An arginine, its positive charge carried on a β-strand beside a patch of nonpolar residues, is the most distinctive feature of this site on the nucleoside diphosphate kinase regulator from Burkholderiaceae. The binder is a 116-residue nanobody. All structures and outcomes here are model predictions, and experiments might find otherwise.

Target sequence: MTATKTNTATLYLTELDVTRLERIASRADSAQLEDMLDSLLARATIVAPEEIPTDVVTMNTRLVCNLPGEQAPRNWTLVYPDAADFDAGRLSVLSPVGQALLGARAGQTVSYRLPDGREQQVSVAGIAFQPEASGQYTL

Starting nanobody: EVQLVESGGGLVQAGGSLRLFCAASGFTFRYYAFAWLRQAPGKRREWVALIFINGNTQYADSVKDRFTISRDNAKNTVSLQMNSLKPEDTAIYFCARPDWPDDYLWGQGTQVTVSS

The predicted pose of the binder on its target:
Amino acid sequence: MTATKTNTATLYLTELDVTRLERIASRADSAQLEDMLDSLLARATIVAPEEIPTDVVTMNTRLVCNLPGEQAPRNWTLVYPDAADFDAGRLSVLSPVGQALLGARAGQTVSYRLPDGREQQVSVAGIAFQPEASGQYTL
Amino acid sequence: EVQLVESGGGLVQAGGSLRLFCAASGFTFRYYAFAWLRQAPGKRREWVALIFINGNTQYADSVKDRFTISRDNAKNTVSLQMNSLKPEDTAIYFCARPDWPDDYLWGQGTQVTVSS
């Protein structure tokens, strides 16, 4: 029998992040958000916040990213929609780039689609601060 | 109290080398990335080097292959080895740690002056 190969990396999400995202999806009545969550949950391994690997982009993680053709790294924080401010580097998890980054690992390259239809790649250069690694499990 | 204290700055001739140190206290050092930034007179502060929790590094193009950032988790220090120094490297150098959600905690800085 032919084995099915997948290039999908293992996705970890914390129980708290899933709970909060499900609550937001329920309140928003948004097909886009529900589709995002269905895709994530179909392949996620859900763990307690204390068990999340320290190289995973969780909610409220601060990360450093590199974009093709840019010399300076981007400093981004993945946040819930109410805290978003793209110009300050606080990316909503509901944005295309935010959706691509949730659950990504340090060293991974992810893709998302720009509003003009172009596909953009972003490399996760590293985790600058993960709430769970610092012991802040409910941040 | 969270502190970052830079040291090791000074006057050096072009082509020379200098090693900067950043002593960290008041927090769990190994949980954070660190950066060196610099500010020349009349210029905006610019990024120089990053070191991540896992030890991977990234450098501004202007210092790549001349500067090396490193960390010592046992001593709670970040270092910047600066080789082949140029007059345009003259600046106050700052050690920084990320602060949630979108800021940095900064040291006081250490002056590096590179003469011809």

Numbering is sequential along each chain, not by an antibody scheme. All mutations are in the nanobody, and each mutant is built on and compared with the reference, the best design so far.

## Mutant 1

p.Ala33Leu+p.Phe52Tyr ranks far lower than the starting design. In the reference, Ala33 (CDR1) sits against target Ala128, with a hydrogen bond between their backbones, and Phe52 (CDR2) covers target Val64, Ala125 and Gly126. The mutant has no reliable pose. Extra bulk may crowd these close fits.

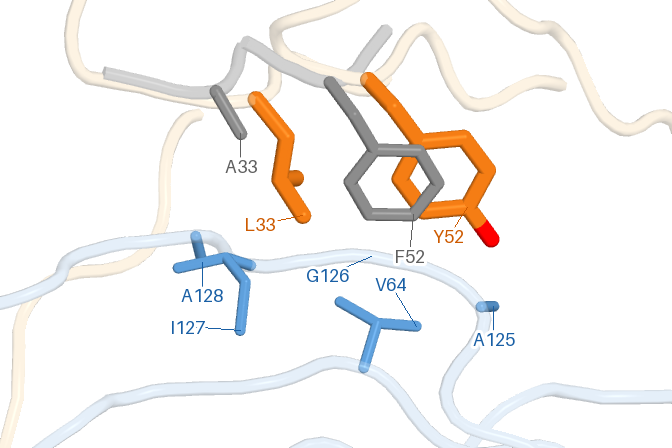
p.Ala33Leu+p.Phe52Tyr near target Val64 and Ala125 to Ala128, with old side chains gray, new ones orange and target residues blue. In every panel, a dashed line is a polar contact in that particular model; some don't hold up in repeat predictions, and the text doesn't count them.

## Mutant 2

p.Tyr32Gly+p.Asp102Glu ranks lower. Tyr32 (CDR1) normally touches target Phe129, and Asp102 (CDR3) forms a salt bridge with target Arg90. Glycine removes the ring, while glutamate keeps the charge on a longer arm. The pose is too uncertain to show which change matters.

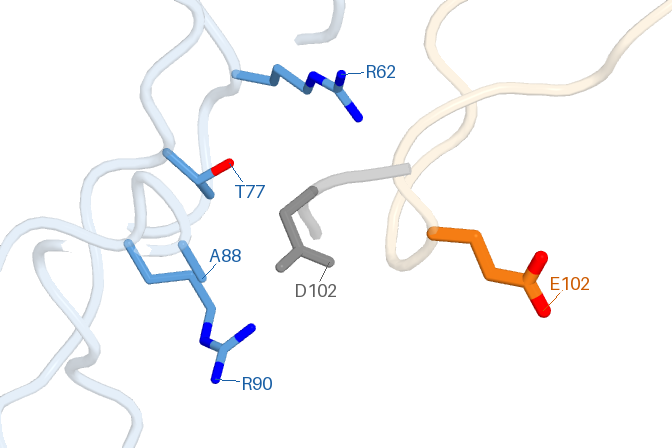
p.Asp102Glu laid onto the earlier pose, near target Arg62, Thr77, Ala88 and Arg90.

## Mutant 3

With p.Tyr31Gln+p.Tyr104Glu, the design ranks lower. The reference rests Tyr31 (CDR1) on the target's helical Ala133 and Ser134, and Tyr104 (CDR3) hydrogen-bonds to target Asn75. Both rings give way to flexible polar side chains, whose placement cannot be trusted.

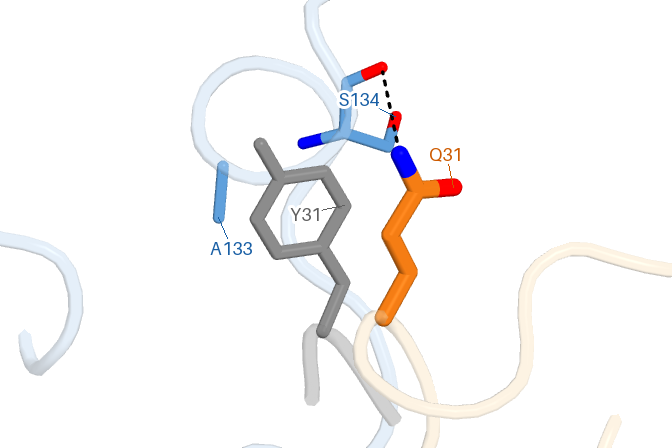
p.Tyr31Gln beside target Ala133 and Ser134.

## Mutant 4

p.Phe52His+p.Asp102Glu ranks far lower and yields no dependable pose. Histidine is smaller and more polar than phenylalanine, plausibly a poor cover for the target's Val64 patch. The acid that pairs with target Arg90 is also lengthened again.

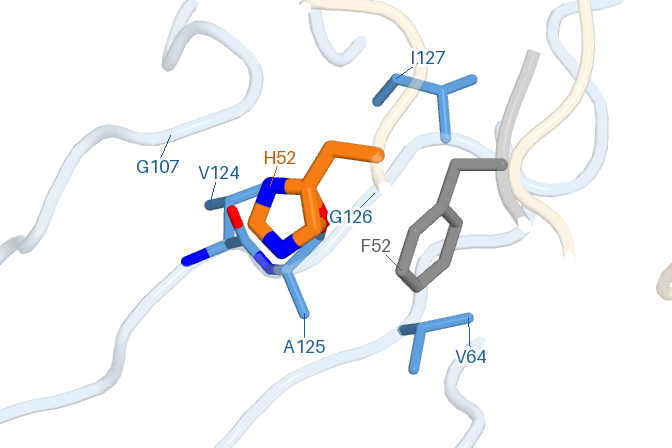
p.Phe52His with target Val64 and Val124 to Ile127.

## Mutant 5

The combination p.Phe52Tyr+p.Pro101Leu+p.Tyr104His ranks far lower. In the reference, Pro101 (CDR3) touches target Arg90 and hydrogen-bonds through its backbone to target Thr77. Leucine relaxes that backbone, while the rings facing the target's Val64 and Asn75 change too. No clear pose emerges to separate these effects.

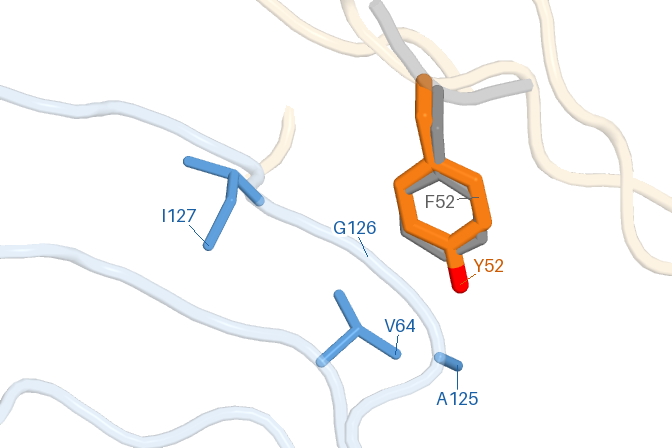
p.Phe52Tyr against target Val64, Ala125, Gly126 and Ile127.

## Mutant 6

p.Tyr31Asn+p.Tyr104His ranks far higher and becomes the reference. Asn31 keeps target Ser134 and trades Ala133 for Phe129, while His104 loses the hydrogen bond to target Asn75.

Elsewhere, the nanobody's Ile53 (CDR2) gains a backbone-to-backbone hydrogen bond with target Ile127 and touches Ala128, and its Pro101 meets target Ala88. Framework Asp61 releases target Gln71, and Pro98 (CDR3) draws back from target Arg62 and Ala128. Better seating along the target strand may explain the gain, though neither mutation is tested alone.

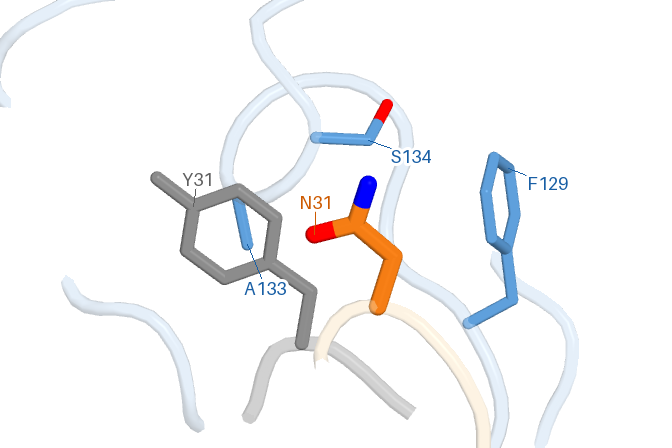
p.Tyr31Asn among target Phe129, Ala133 and Ser134.

## Mutant 7

p.Phe52Val+p.Pro101Phe ranks far lower, with no credible pose. Valine probably cannot span the patch Phe52 covers, which now includes target Ile127. Phenylalanine, meanwhile, puts a large ring where compact Pro101 meets target Ala88.

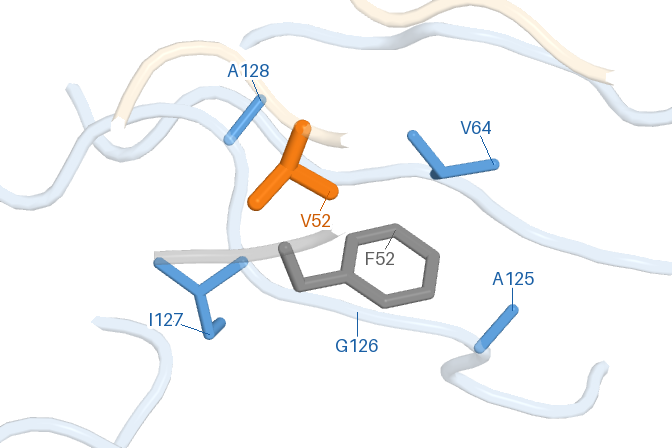
p.Phe52Val near target Val64 and Ala125 to Ala128.

## Mutant 8

For p.Tyr32Phe+p.Leu50Ser+p.Phe52Tyr, the ranking is far lower. Phe32 and Tyr52 keep their predecessors' contacts, and Pro101 regains target Arg90, but Ser50 (CDR2) loses leucine's hold on target Pro73. That lost nonpolar contact may be costly, as may a hydroxyl on the target's Val64 patch.

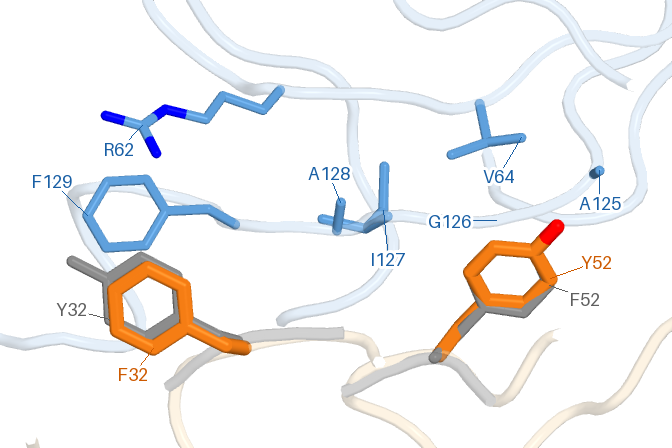
p.Tyr32Phe and p.Phe52Tyr with target Arg62, Val64 and Ala125 to Phe129.

## Mutant 9

p.Tyr32Thr+p.Asp99Leu ranks far lower. Thr32 leaves target Phe129 and only grazes Ala128. In CDR3, Asp99 forms a salt bridge with target Arg62 in the reference, whereas uncharged Leu99 lies against target Asn75. Ile53 also loses its backbone bond to target Ile127, so several likely anchors go together.

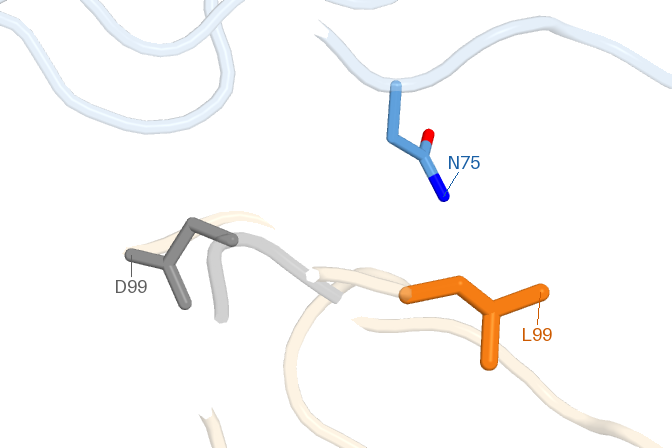
p.Asp99Leu beside target Asn75, with the old binder laid onto the new pose.

## Mutant 10

The CDR3 mutant p.Asp99Glu+p.Trp100Tyr+p.Pro101Gly ranks higher and is the new reference. Glu99 preserves the salt bridge to target Arg62. Where Trp100 only brushes target Asn75, Tyr100 lies against Arg62, Thr77 and Arg90. Gly101 replaces proline's contact on target Ala88 with backbone hydrogen bonds to Ala88 and Asn75, and framework Trp47 bonds to the backbone of target Gln71. A smaller ring and a more flexible backbone may together let the loop settle.

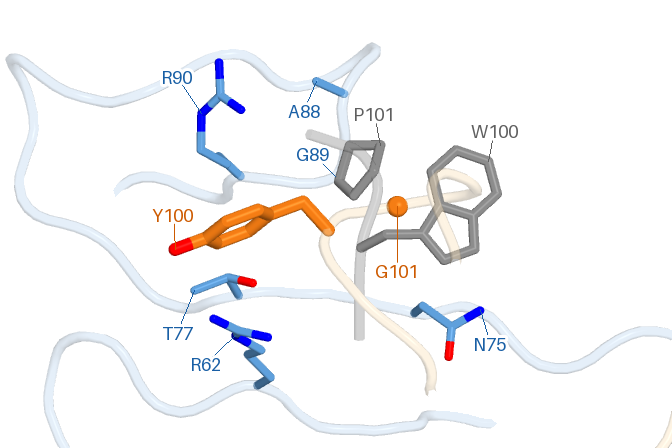
p.Trp100Tyr and p.Pro101Gly among target Arg62, Asn75, Thr77 and Ala88 to Arg90.

## Mutant 11

p.Gln58Lys+p.Tyr100Leu ranks far lower. Gln58 (CDR2) hydrogen-bonds to target Asn66, but Lys58 merely skims Asn66 and Ala125. Leu100 keeps target Arg62 and Thr77 yet misses Arg90, perhaps for lack of reach. Trp47 also loses its bond to target Gln71, and Phe52 slips off target Ile127.

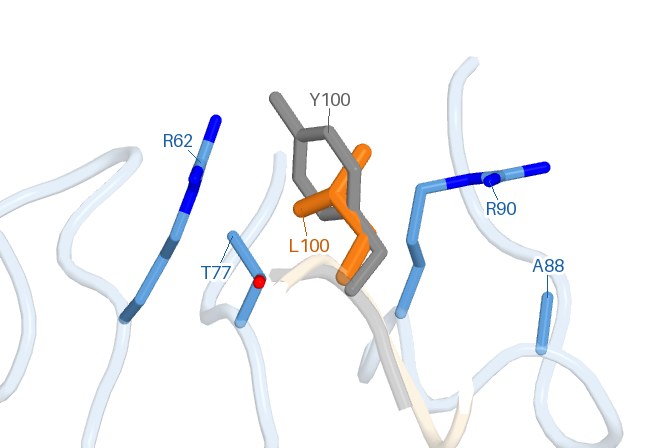
p.Tyr100Leu near target Arg62, Thr77, Ala88 and Arg90.

## Mutant 12

With p.Pro98Phe+p.Tyr100Phe, the design ranks far lower, and its pose shifts. Pro98 is barely in reach of target Arg62 and Asn75, whereas Phe98 presses on Ala128. Phe100 abandons tyrosine's partners for target Asn60, Phe129 and Leu139. CDR1 makes new contacts with the target helix, but Ala33 loses its backbone bond to target Ala128, and Trp47 its bond to target Gln71. Either the added bulk or the missing hydroxyl could drive the move.

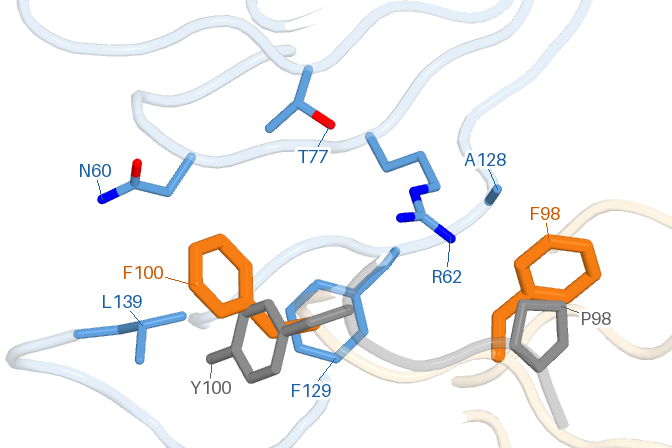
p.Pro98Phe+p.Tyr100Phe near target Asn60, Arg62, Ala128, Phe129 and Leu139, with the old binder laid onto the new pose.

## Mutant 13

p.Glu99Tyr+p.Gly101Tyr ranks far lower, and its placement is unresolved. Tyr99 lacks the charge that pairs with target Arg62. Tyr101 probably crowds the spot where glycine's backbone reaches target Asn75 and Ala88.

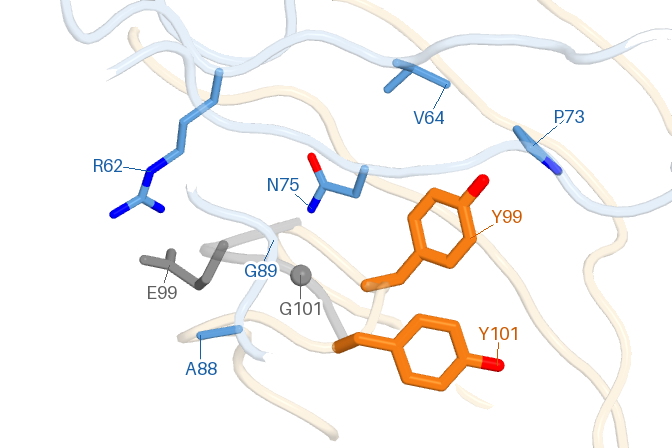
p.Glu99Tyr+p.Gly101Tyr near target Arg62, Asn75, Ala88 and Gly89.

## Mutant 14

p.Gly55Ser+p.His104Tyr ranks higher and takes over as the reference. Position 55 (CDR2) has no lasting target contact as either residue. The restored Tyr104 hydrogen-bonds to target Asn75, which histidine hardly reaches. Leu50, Pro98 and Tyr100 pick up target Val64, Ala128 and Val79 respectively, while Trp47 lets go of target Gln71 and Ala72. The recovered bond may help, but an indirect effect of serine cannot be excluded.

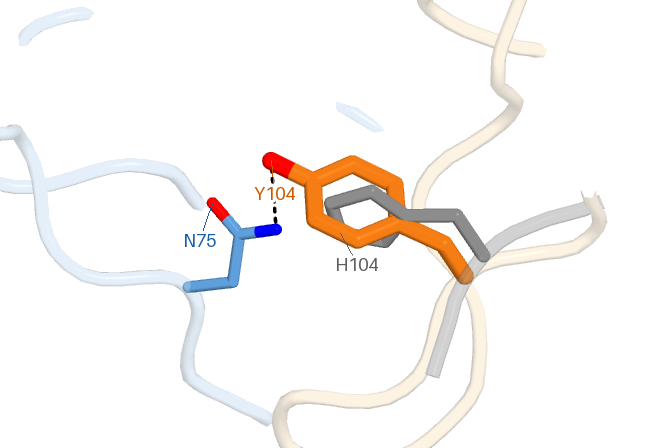
p.His104Tyr beside target Asn75.

## Mutant 15

p.Ile53Leu+p.Pro98Leu ranks about level with the reference, which stays. Leu53 keeps isoleucine's contacts, including the backbone bond to target Ile127, and adds Phe129. Leu98 still touches target Ala128 and gains a backbone hydrogen bond to Arg62. Trp47 regains target Ala72, but Leu50 loses target Val64. The added contacts bring no net benefit.

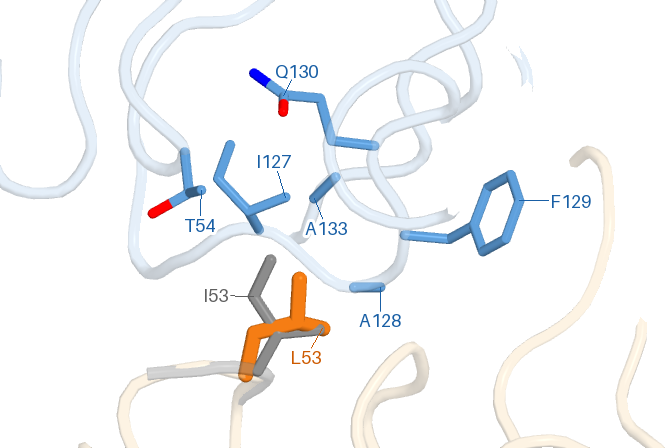
p.Ile53Leu near target Ile127 to Gln130 and Ala133.

## What the target wants

The best design is mutant 14, which carries p.Tyr31Asn+p.Gly55Ser+p.Asp99Glu+p.Trp100Tyr+p.Pro101Gly. It ranks far higher than the start and has a confidently predicted interface.

Final nanobody: EVQLVESGGGLVQAGGSLRLFCAASGFTFRNYAFAWLRQAPGKRREWVALIFINSNTQYADSVKDRFTISRDNAKNTVSLQMNSLKPEDTAIYFCARPEYGDDYLWGQGTQVTVSS

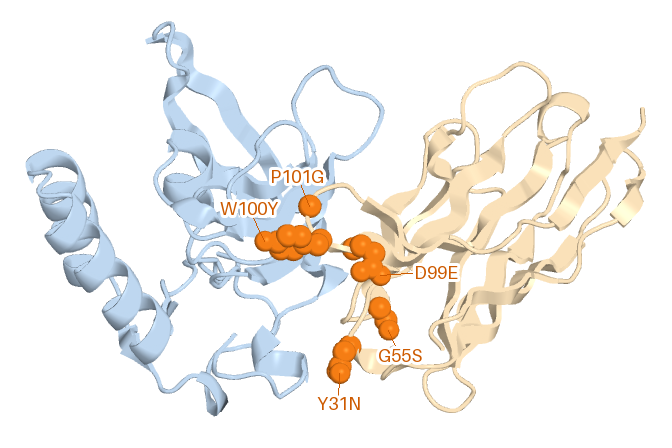
The final complex, with the target pale blue, the binder pale orange and side chains that differ from the start as orange spheres.

The predictions favor backbone pairing with the target strand, through the nanobody's small Ala33 at Ala128 and its aliphatic Ile53 at Ile127. Beside these, they favor nonpolar cover of the target's Val64 patch by Phe52 and Leu50, and an aromatic residue at position 32 against target Phe129. At the edges, Asn31 meets target Ser134, and Gln58 hydrogen-bonds to target Asn66.

In CDR3, the favored pattern is an acid at position 99 for target Arg62, Tyr100 across target Thr77, Val79 and Arg90, and Tyr104 for target Asn75. Flexible Gly101 and its neighbor Asp102 finish with backbone hydrogen bonds to target Thr77 and Ala88 respectively.

The predictions argue against replacing Phe52, shrinking position 32, removing the charge at 99 or putting bulk at 101. Because every mutant combines mutations, each of these single-position preferences remains an inference.